# Side-chain substitutions in a minibinder for an Hpt domain

The target was an Hpt domain-containing protein from a Bacteroidales bacterium.

Target sequence: MNRKFKYVKLSYLKELSEESNDFIAEMINIFIRQVPVYITNMNKYLKDRNYEALNREAHTAKSSAMVFNMEETAEILKEIELTANDNNRNSISALISKAGNELNLACRELTDYLSEITNS

Starting minibinder: MKDKTKEELIEIIEKTNERLDVAIEALKSIKGADKEFKKALRKAIKYDIKVLMFAHEALNAKE

A model of the two together, with the target as the first chain:
């Protein structure tokens, strides 16, 4: 595979799937499907001041990002999870936007990669 | 997962996220690999990632 990733490192997934592009494709497809849901839910829970649900959603997004070694994005999601409250909602909204942009860019990188291993 | 209540799914997600925190950190910290231990840890992470993702999808479907 020749593509250079900016946000994603596949080394961990390749270790998990040493025999199977099918597993890599499955994980990528699930991630691509779930990223929009993470972003929508985090914004909804922040709007609703539902910090328990916001924290859980950010944690879940962080776990998914770590599968793809997105360490910088994972730190943003960790900050949302650990700090969100009524006093910093504008700052948390900005962090959700930043993490969401990075997650969306990762999805584009992974979509391109997926088409390469499917067409090969 | 579709037969579980929202509260059950929330608990699964929370506990699975905590297990993944520990397992992923352990895998990143291991040097000079005990190959069998790393293999077991990767297998556990693989299982927990799928549990997390399916539980999240099921919870979201219930609102």
């Amino acid at each position: 595979m020749n593509r250079k990733f900016k946000y994603v490192k596949l080394s961990y997934l390749k270790e998990l799937s040493e025999e199977s592009n099918d597993f890599i494709a499955e994980m990528i497809n699930i991630f691509i499907r779930q990223v929009p849901v993470y972003i929508t839910n985090m914004n909804k829970y922040l709007k609703d001041r539902n910090y328990e649900a916001l924290n859980r959603e950010a944690h879940t997004a962080k776990s998914s990002a770590m599968v793809f070694n997105m360490e910088e994005t994972a730190e943003i999601l960790k900050e949302i999870e650990l700090t969100a409250n009524d006093n910093n909602r504008n700052s948390i909204s900005a962090l959700i936007s930043k993490a969401g942009n990075e997650l969306n860019l990762a999805c584009r990188e992974l979509t391109d990669y997926l088409s390469e291993i499917t067409n090969s | 997962m579709k037969d579980k209540t929202k509260e059950e799914l929330i608990e699964i997600i929370e506990k699975t996220n905590e297990r993944l925190d520990v397992a992923i950190e352990a895998l990143k910290s291991i040097k000079g690999a005990d190959k069998e231990f790393k293999k077991a840890l990767r297998k556990a992470i693989k299982y927990d990632i799928k549990v997390l993702m399916f539980a999240h999808e099921a919870l979201n479907a219930k609102e």

Every structure and binding outcome here was predicted by computation, not measured.

## Design 1: I13Y and I49R

The I13Y/I49R variant was predicted to bind far less strongly than the starting design. I13, on the binder's first helix, had rested against target R56, and I49, on the second, against target V67. The variant could not be placed reliably, so its contacts were unknown. A charge beside valine may have been costly, as may the bulkier ring at 13, but the two were not tested apart. Both isoleucines stayed.

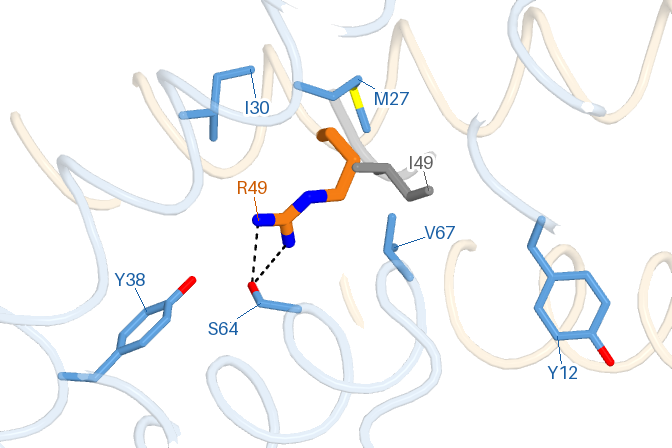
Close-up of I49R with target M27, I30 and V67, the old side chain in gray, the new one in orange and target residues in blue. Only one of the repeated predictions is pictured each time, with dashes for its possible hydrogen bonds; only those that persist from model to model count as bonds in the text.

## Design 2: H56N

Set beside the starting design, the H56N variant was predicted to bind about the same. Binder H56, late in the second helix, had lain against target V37, Y38, E57 and T60 and hydrogen-bonded to E57. The smaller asparagine kept only the hydrogen bond. Either the ring's packing mattered little, or changes elsewhere, including a new salt bridge from binder K46 to target E26, offset its loss. H56 was retained.

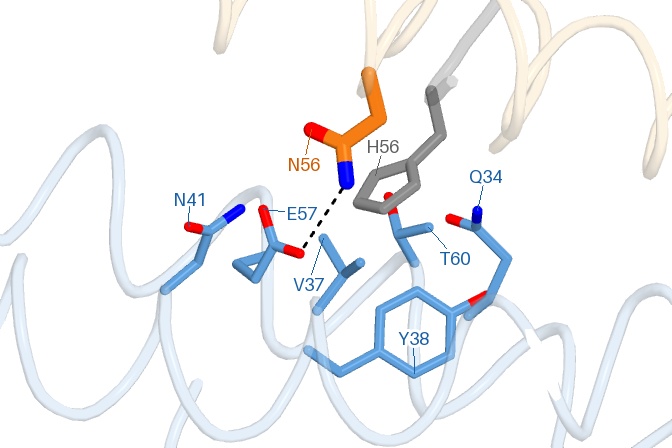
H56N with target V37, Y38, E57 and T60.

## Design 3: K28Y

For K28Y, the prediction was better binding. At the end of the first helix, the binder's lysine had leaned on target M66 alone. Tyrosine packed against target Y12, M66 and N69, and hydrogen-bonded to N69 and the M66 backbone. The binder also shifted, bringing its I24 onto target S63 and V67. A broad ring with a polar tip probably suited this partly greasy, partly polar site. This became the best design so far.

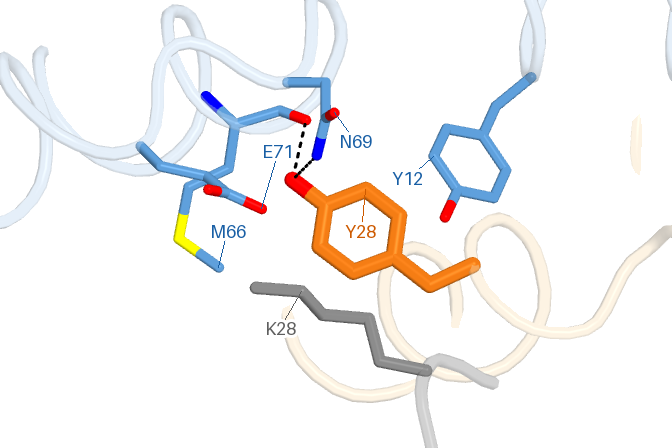
K28Y with target Y12, M66, N69 and E71.

## Design 4: K31R and K38Y

Predicted binding after K31R and K38Y was weaker than for the best design so far. Binder K31, in the loop between the helices, had only grazed target E15. K38, on the second helix, had lain across target E15, L16 and E18, forming salt bridges with both glutamates. Neither replacement held a stable contact. Removing a positive charge from that acidic patch seemed the likelier cause, though it was not isolated. Both lysines stayed.

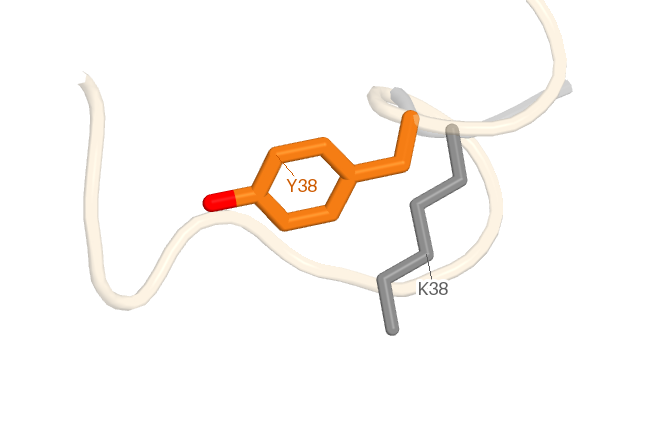
K38Y, with the old binder laid onto the new pose and no target residue near enough to be drawn.

## Design 5: E14K

Against the target, the E14K variant performed on par with the best design so far in the prediction. On the binder's first helix, E14 had formed a salt bridge with target R56, and the lysine formed one with target E52 instead. With both charges within reach, reversing the binder's charge apparently just exchanged partners. The substitution was not kept.

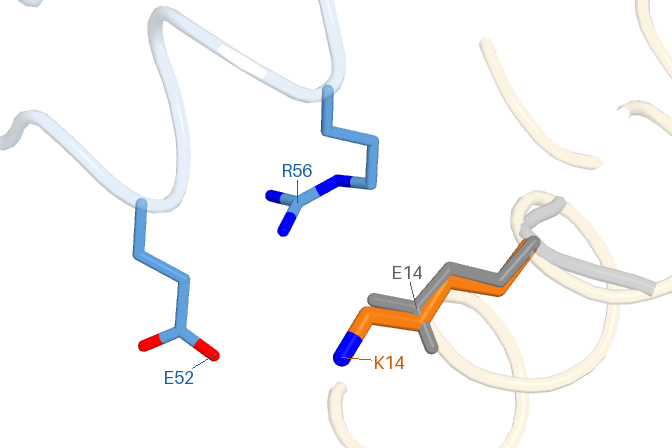
E14K with target E52 and R56.

## Design 6: Y28L and K46W

The Y28L/K46W variant was expected to bind less strongly than the best design so far. Leucine at binder position 28 lost the tyrosine's hydrogen bonds and only brushed target Y12 and M66. Midway along the second helix, tryptophan gave up K46's salt bridge to target E26 and reached a hydrophobic patch of L13, L16, F23, M27, V67 and F68, while the pose shifted. Given the earlier gain from tyrosine, its removal probably hurt, leaving the tryptophan's own effect unclear. Both were discarded.

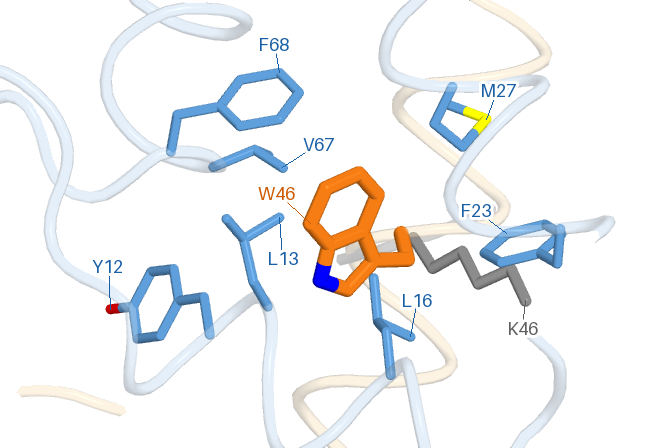
K46W with target L13, L16, F23, M27, V67 and F68, the old binder laid onto the new pose.

## Design 7: L52Q

Between the L52Q variant and the best design so far, predicted binding was about the same. Glutamine on the binder's second helix preserved the leucine's contact with target T60 and added a hydrogen bond to target S64. A polar group must shed water to make such a bond, which may explain the lack of gain. L52 stayed.

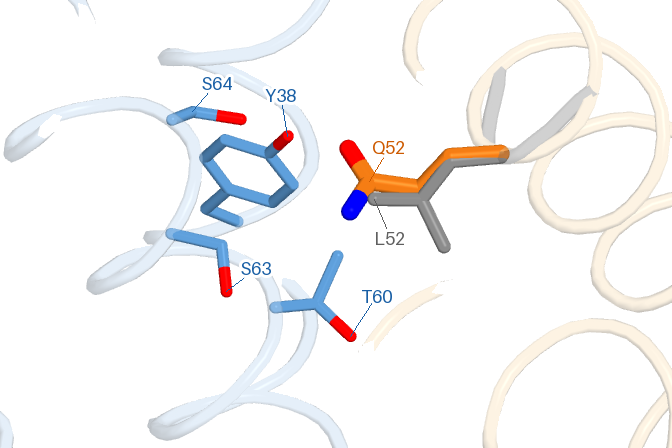
L52Q with target Y38, T60, S63 and S64.

## Design 8: K46N and M53Y

K46N with M53Y came out worse in the prediction. Asparagine at binder position 46 touched target F23 and M27 but lost the salt bridge to E26. Farther along the second helix, M53 had packed against target I30, R33 and Q34; tyrosine still lay on I30 and Q34 and hydrogen-bonded to R33. Binder I24 meanwhile came away from target S63 and V67. Either substitution could have been responsible, and neither was kept.

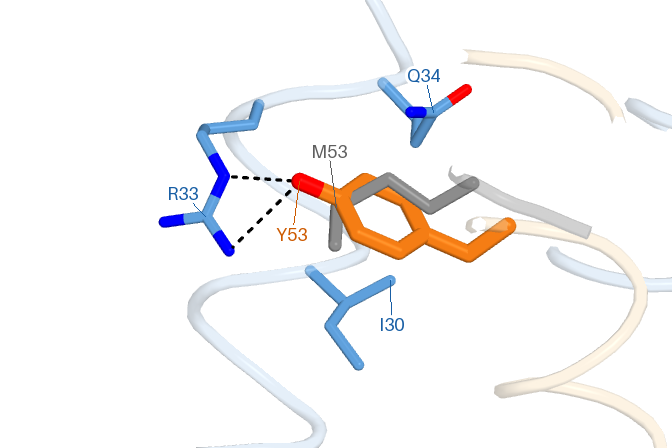
M53Y with target I30, R33 and Q34.

## Design 9: E14R and I45N

With E14R and I45N, computed binding was far weaker, and no dependable pose emerged. Binder E14 had paired with target R56, while I45, on the second helix, had only skimmed target L16, F23 and M27. Since lysine had been tolerated at 14, I45N was the stronger suspect. Asparagine favors helices poorly and would suit those hydrophobic neighbors badly, although arginine at 14 was never tested alone. Both were dropped.

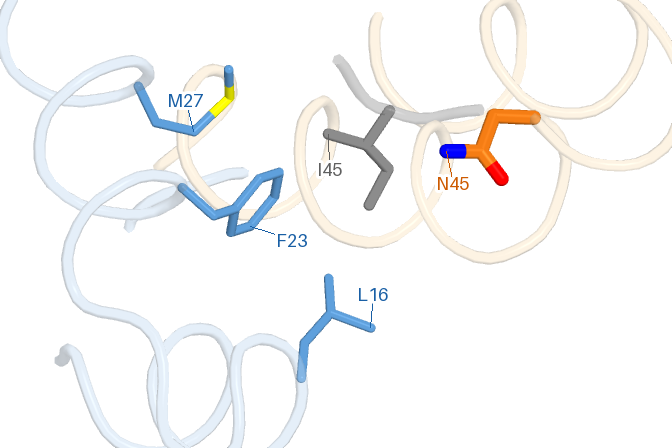
I45N with target L16, F23 and M27, the variant laid onto the earlier design's pose.

## Design 10: M53E and H56Q

The M53E/H56Q variant was predicted to outperform the best design so far. Glutamate at binder position 53 left target I30, stayed against Q34 and formed a salt bridge with R33, which binder E57 no longer did. Glutamine at 56 gave up the histidine's hydrogen bonds to target Q34 and E57 and its packing on V37 and Y38, but still touched E57 and hydrogen-bonded to Y45. Flexible polar side chains plausibly fitted this polar end of the site, though neither could be credited alone. Both were carried forward.

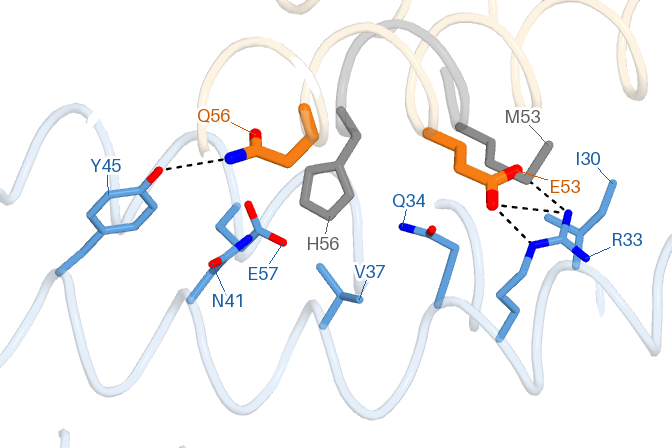
M53E and H56Q with target R33, Q34, Y45 and E57.

## Design 11: D21S

When binding was modelled for the D21S variant, it fell far below that of the best design so far. Serine, midway along the binder's first helix, hydrogen-bonded to target H59 just as aspartate had. Farther away, binder L27 left target L16 and V67, and binder Y28 lost its bond to N69. The carboxylate may have helped hold the helix in position, but the local contacts did not explain so large a drop. D21 stayed.

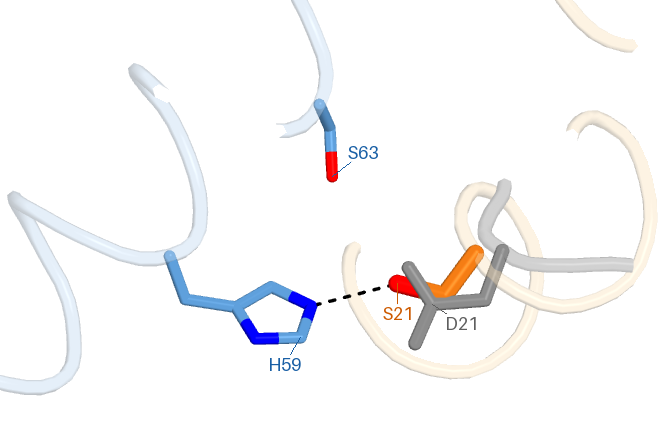
D21S with target H59 and S63.

## Design 12: I10Y and Q56F

Compared with the best design so far, the I10Y/Q56F variant was predicted to bind more weakly. Tyrosine, early in the binder's first helix, rested on target R56 as I10 had. Phenylalanine packed against target R56, E57 and T60 but could not keep the glutamine's hydrogen bond to Y45, and binder N60 lost its bond to target N41. Added ring surface may have been a poor trade for those bonds, although I10Y could also have contributed. Neither was adopted.

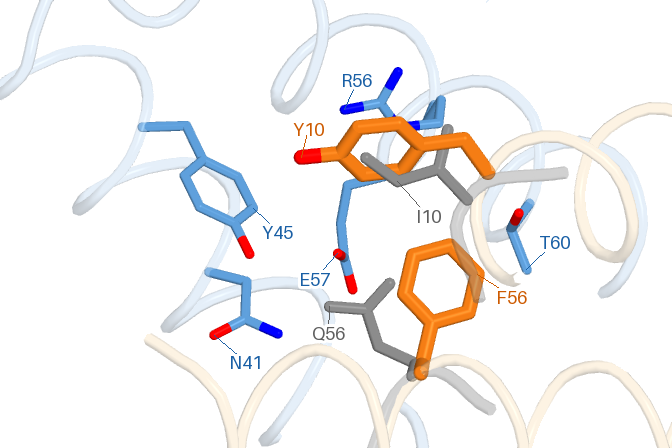
Q56F and I10Y with target N41, Y45, R56, E57 and T60.

## Design 13: L27F and E53Y

The predicted verdict on L27F with E53Y was far worse binding. Binder L27, near the end of the first helix, had nestled against target Y12, L16 and V67. Phenylalanine touched only target E15, and binder I30 lost its hold on E15 and L16, suggesting that the ring did not fit. Tyrosine at 53 packed on target I30 and Q34 but replaced the R33 salt bridge with a hydrogen bond. Both changes may have hurt, and both were discarded.

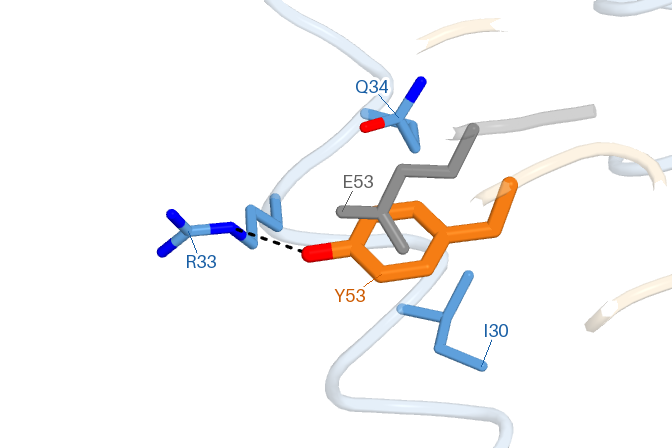
E53Y with target I30, R33 and Q34.

## Design 14: R42M

Binding after R42M was predicted to be weaker. On the binder's second helix, arginine had packed against target L16 and F23 and hydrogen-bonded to the L16 backbone. Methionine kept that packing and added target L13 but lost the bond, while binder L27 slipped off target L16 and V67. Arginine probably suited this spot because its stem could cover hydrophobic residues while its tip bound the backbone. R42 was retained.

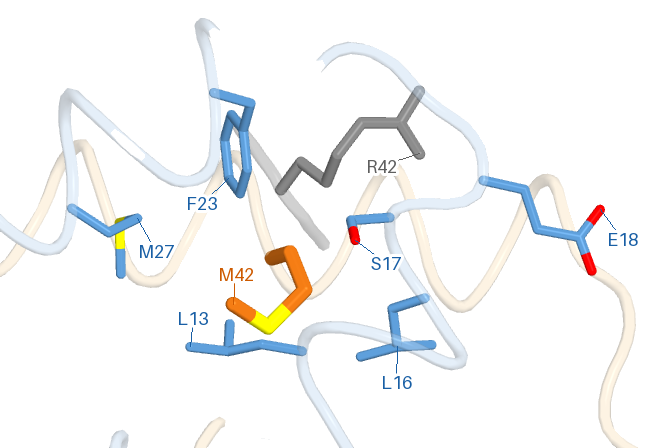
R42M with target L13, L16 and F23.

## Design 15: K46L

In the model, the K46L variant performed on par with the best design so far. Leucine lost the salt bridge to target E26 but still lay against that residue and also met target M27, as did binder I45. The salt bridge thus appeared replaceable by modest hydrophobic packing, so its loss alone probably did not account for designs 6 and 8. K46 stayed.

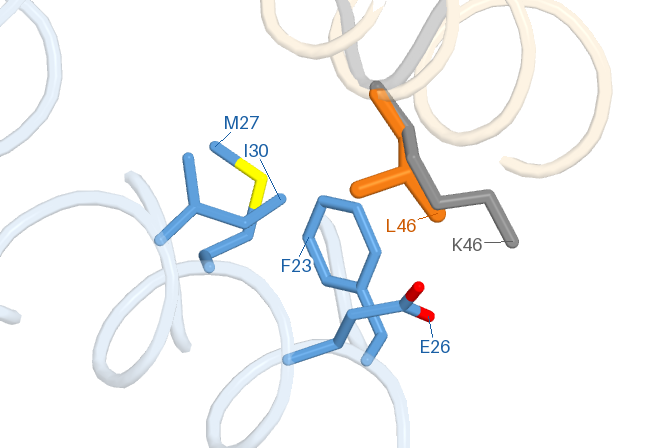
K46L with target F23, E26, M27 and I30.

## Design 16: K38N and E53Q

The K38N/E53Q variant was computed to bind far less strongly than the best design so far. Asparagine at binder position 38 touched target L16 and hydrogen-bonded to E18, but the salt bridges to E15 and E18 were gone. Glutamine at 53 hydrogen-bonded to target Q34 and no longer paired with R33. Neutral amides apparently could not replace the charges, though each one's share of the loss was unknown. Neither was kept.

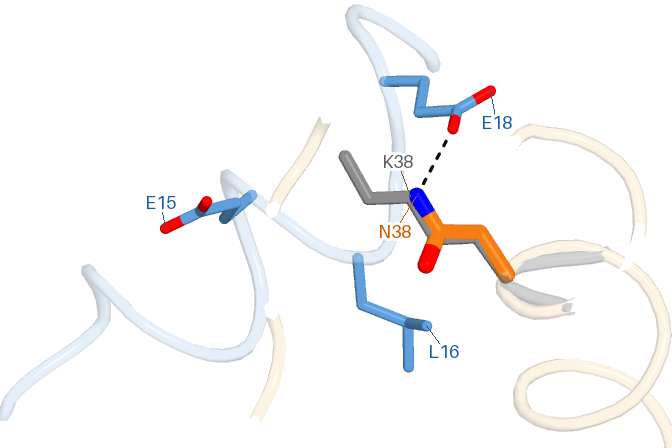
K38N with target E15, L16 and E18.

## The resulting binder

The best design overall was design 10, which carried K28Y, M53E and H56Q. It had a confidently modelled interface and was predicted to bind far better than the starting design.

Final sequence: MKDKTKEELIEIIEKTNERLDVAIEALYSIKGADKEFKKALRKAIKYDIKVLEFAQEALNAKE

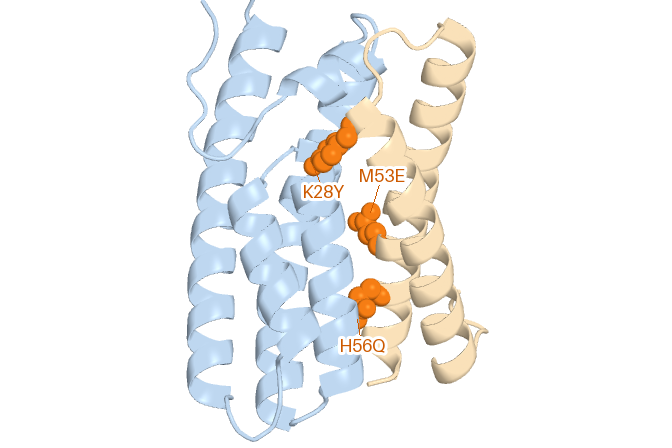
The whole final complex, with the target in pale blue, the binder in pale orange and the side chains that differ from the start as orange spheres.

## What the target wanted from a binder

The predictions favored a hydrophobic center with well-matched polar groups around it. Binder I24 and L27 covered the patch around target Y12, L16, M66 and V67, and I49 lay on target M27 and I30. The clearest single gain was tyrosine at 28, which both packed and hydrogen-bonded near target M66 and N69. Other single substitutions supported keeping aspartate at 21, facing target H59, and arginine at 42, against the target's L16 backbone.

Evidence from paired substitutions favored a positive charge at binder position 38 for target E15 and E18, and glutamate at 53 for target R33 together with glutamine at 56 for target Y45. Positions 14, 46 and 52 were more forgiving, accepting lysine, leucine and glutamine respectively with little predicted change.

The predictions argued against neutralizing binder positions 21, 38 or 42, or the glutamate at 53. More tentatively, they disfavored polar or charged residues at 45 and 49 and phenylalanine at 27 or 56. Extra contacts alone did not reliably improve predicted binding, particularly when the binder loosened around positions 24 to 28.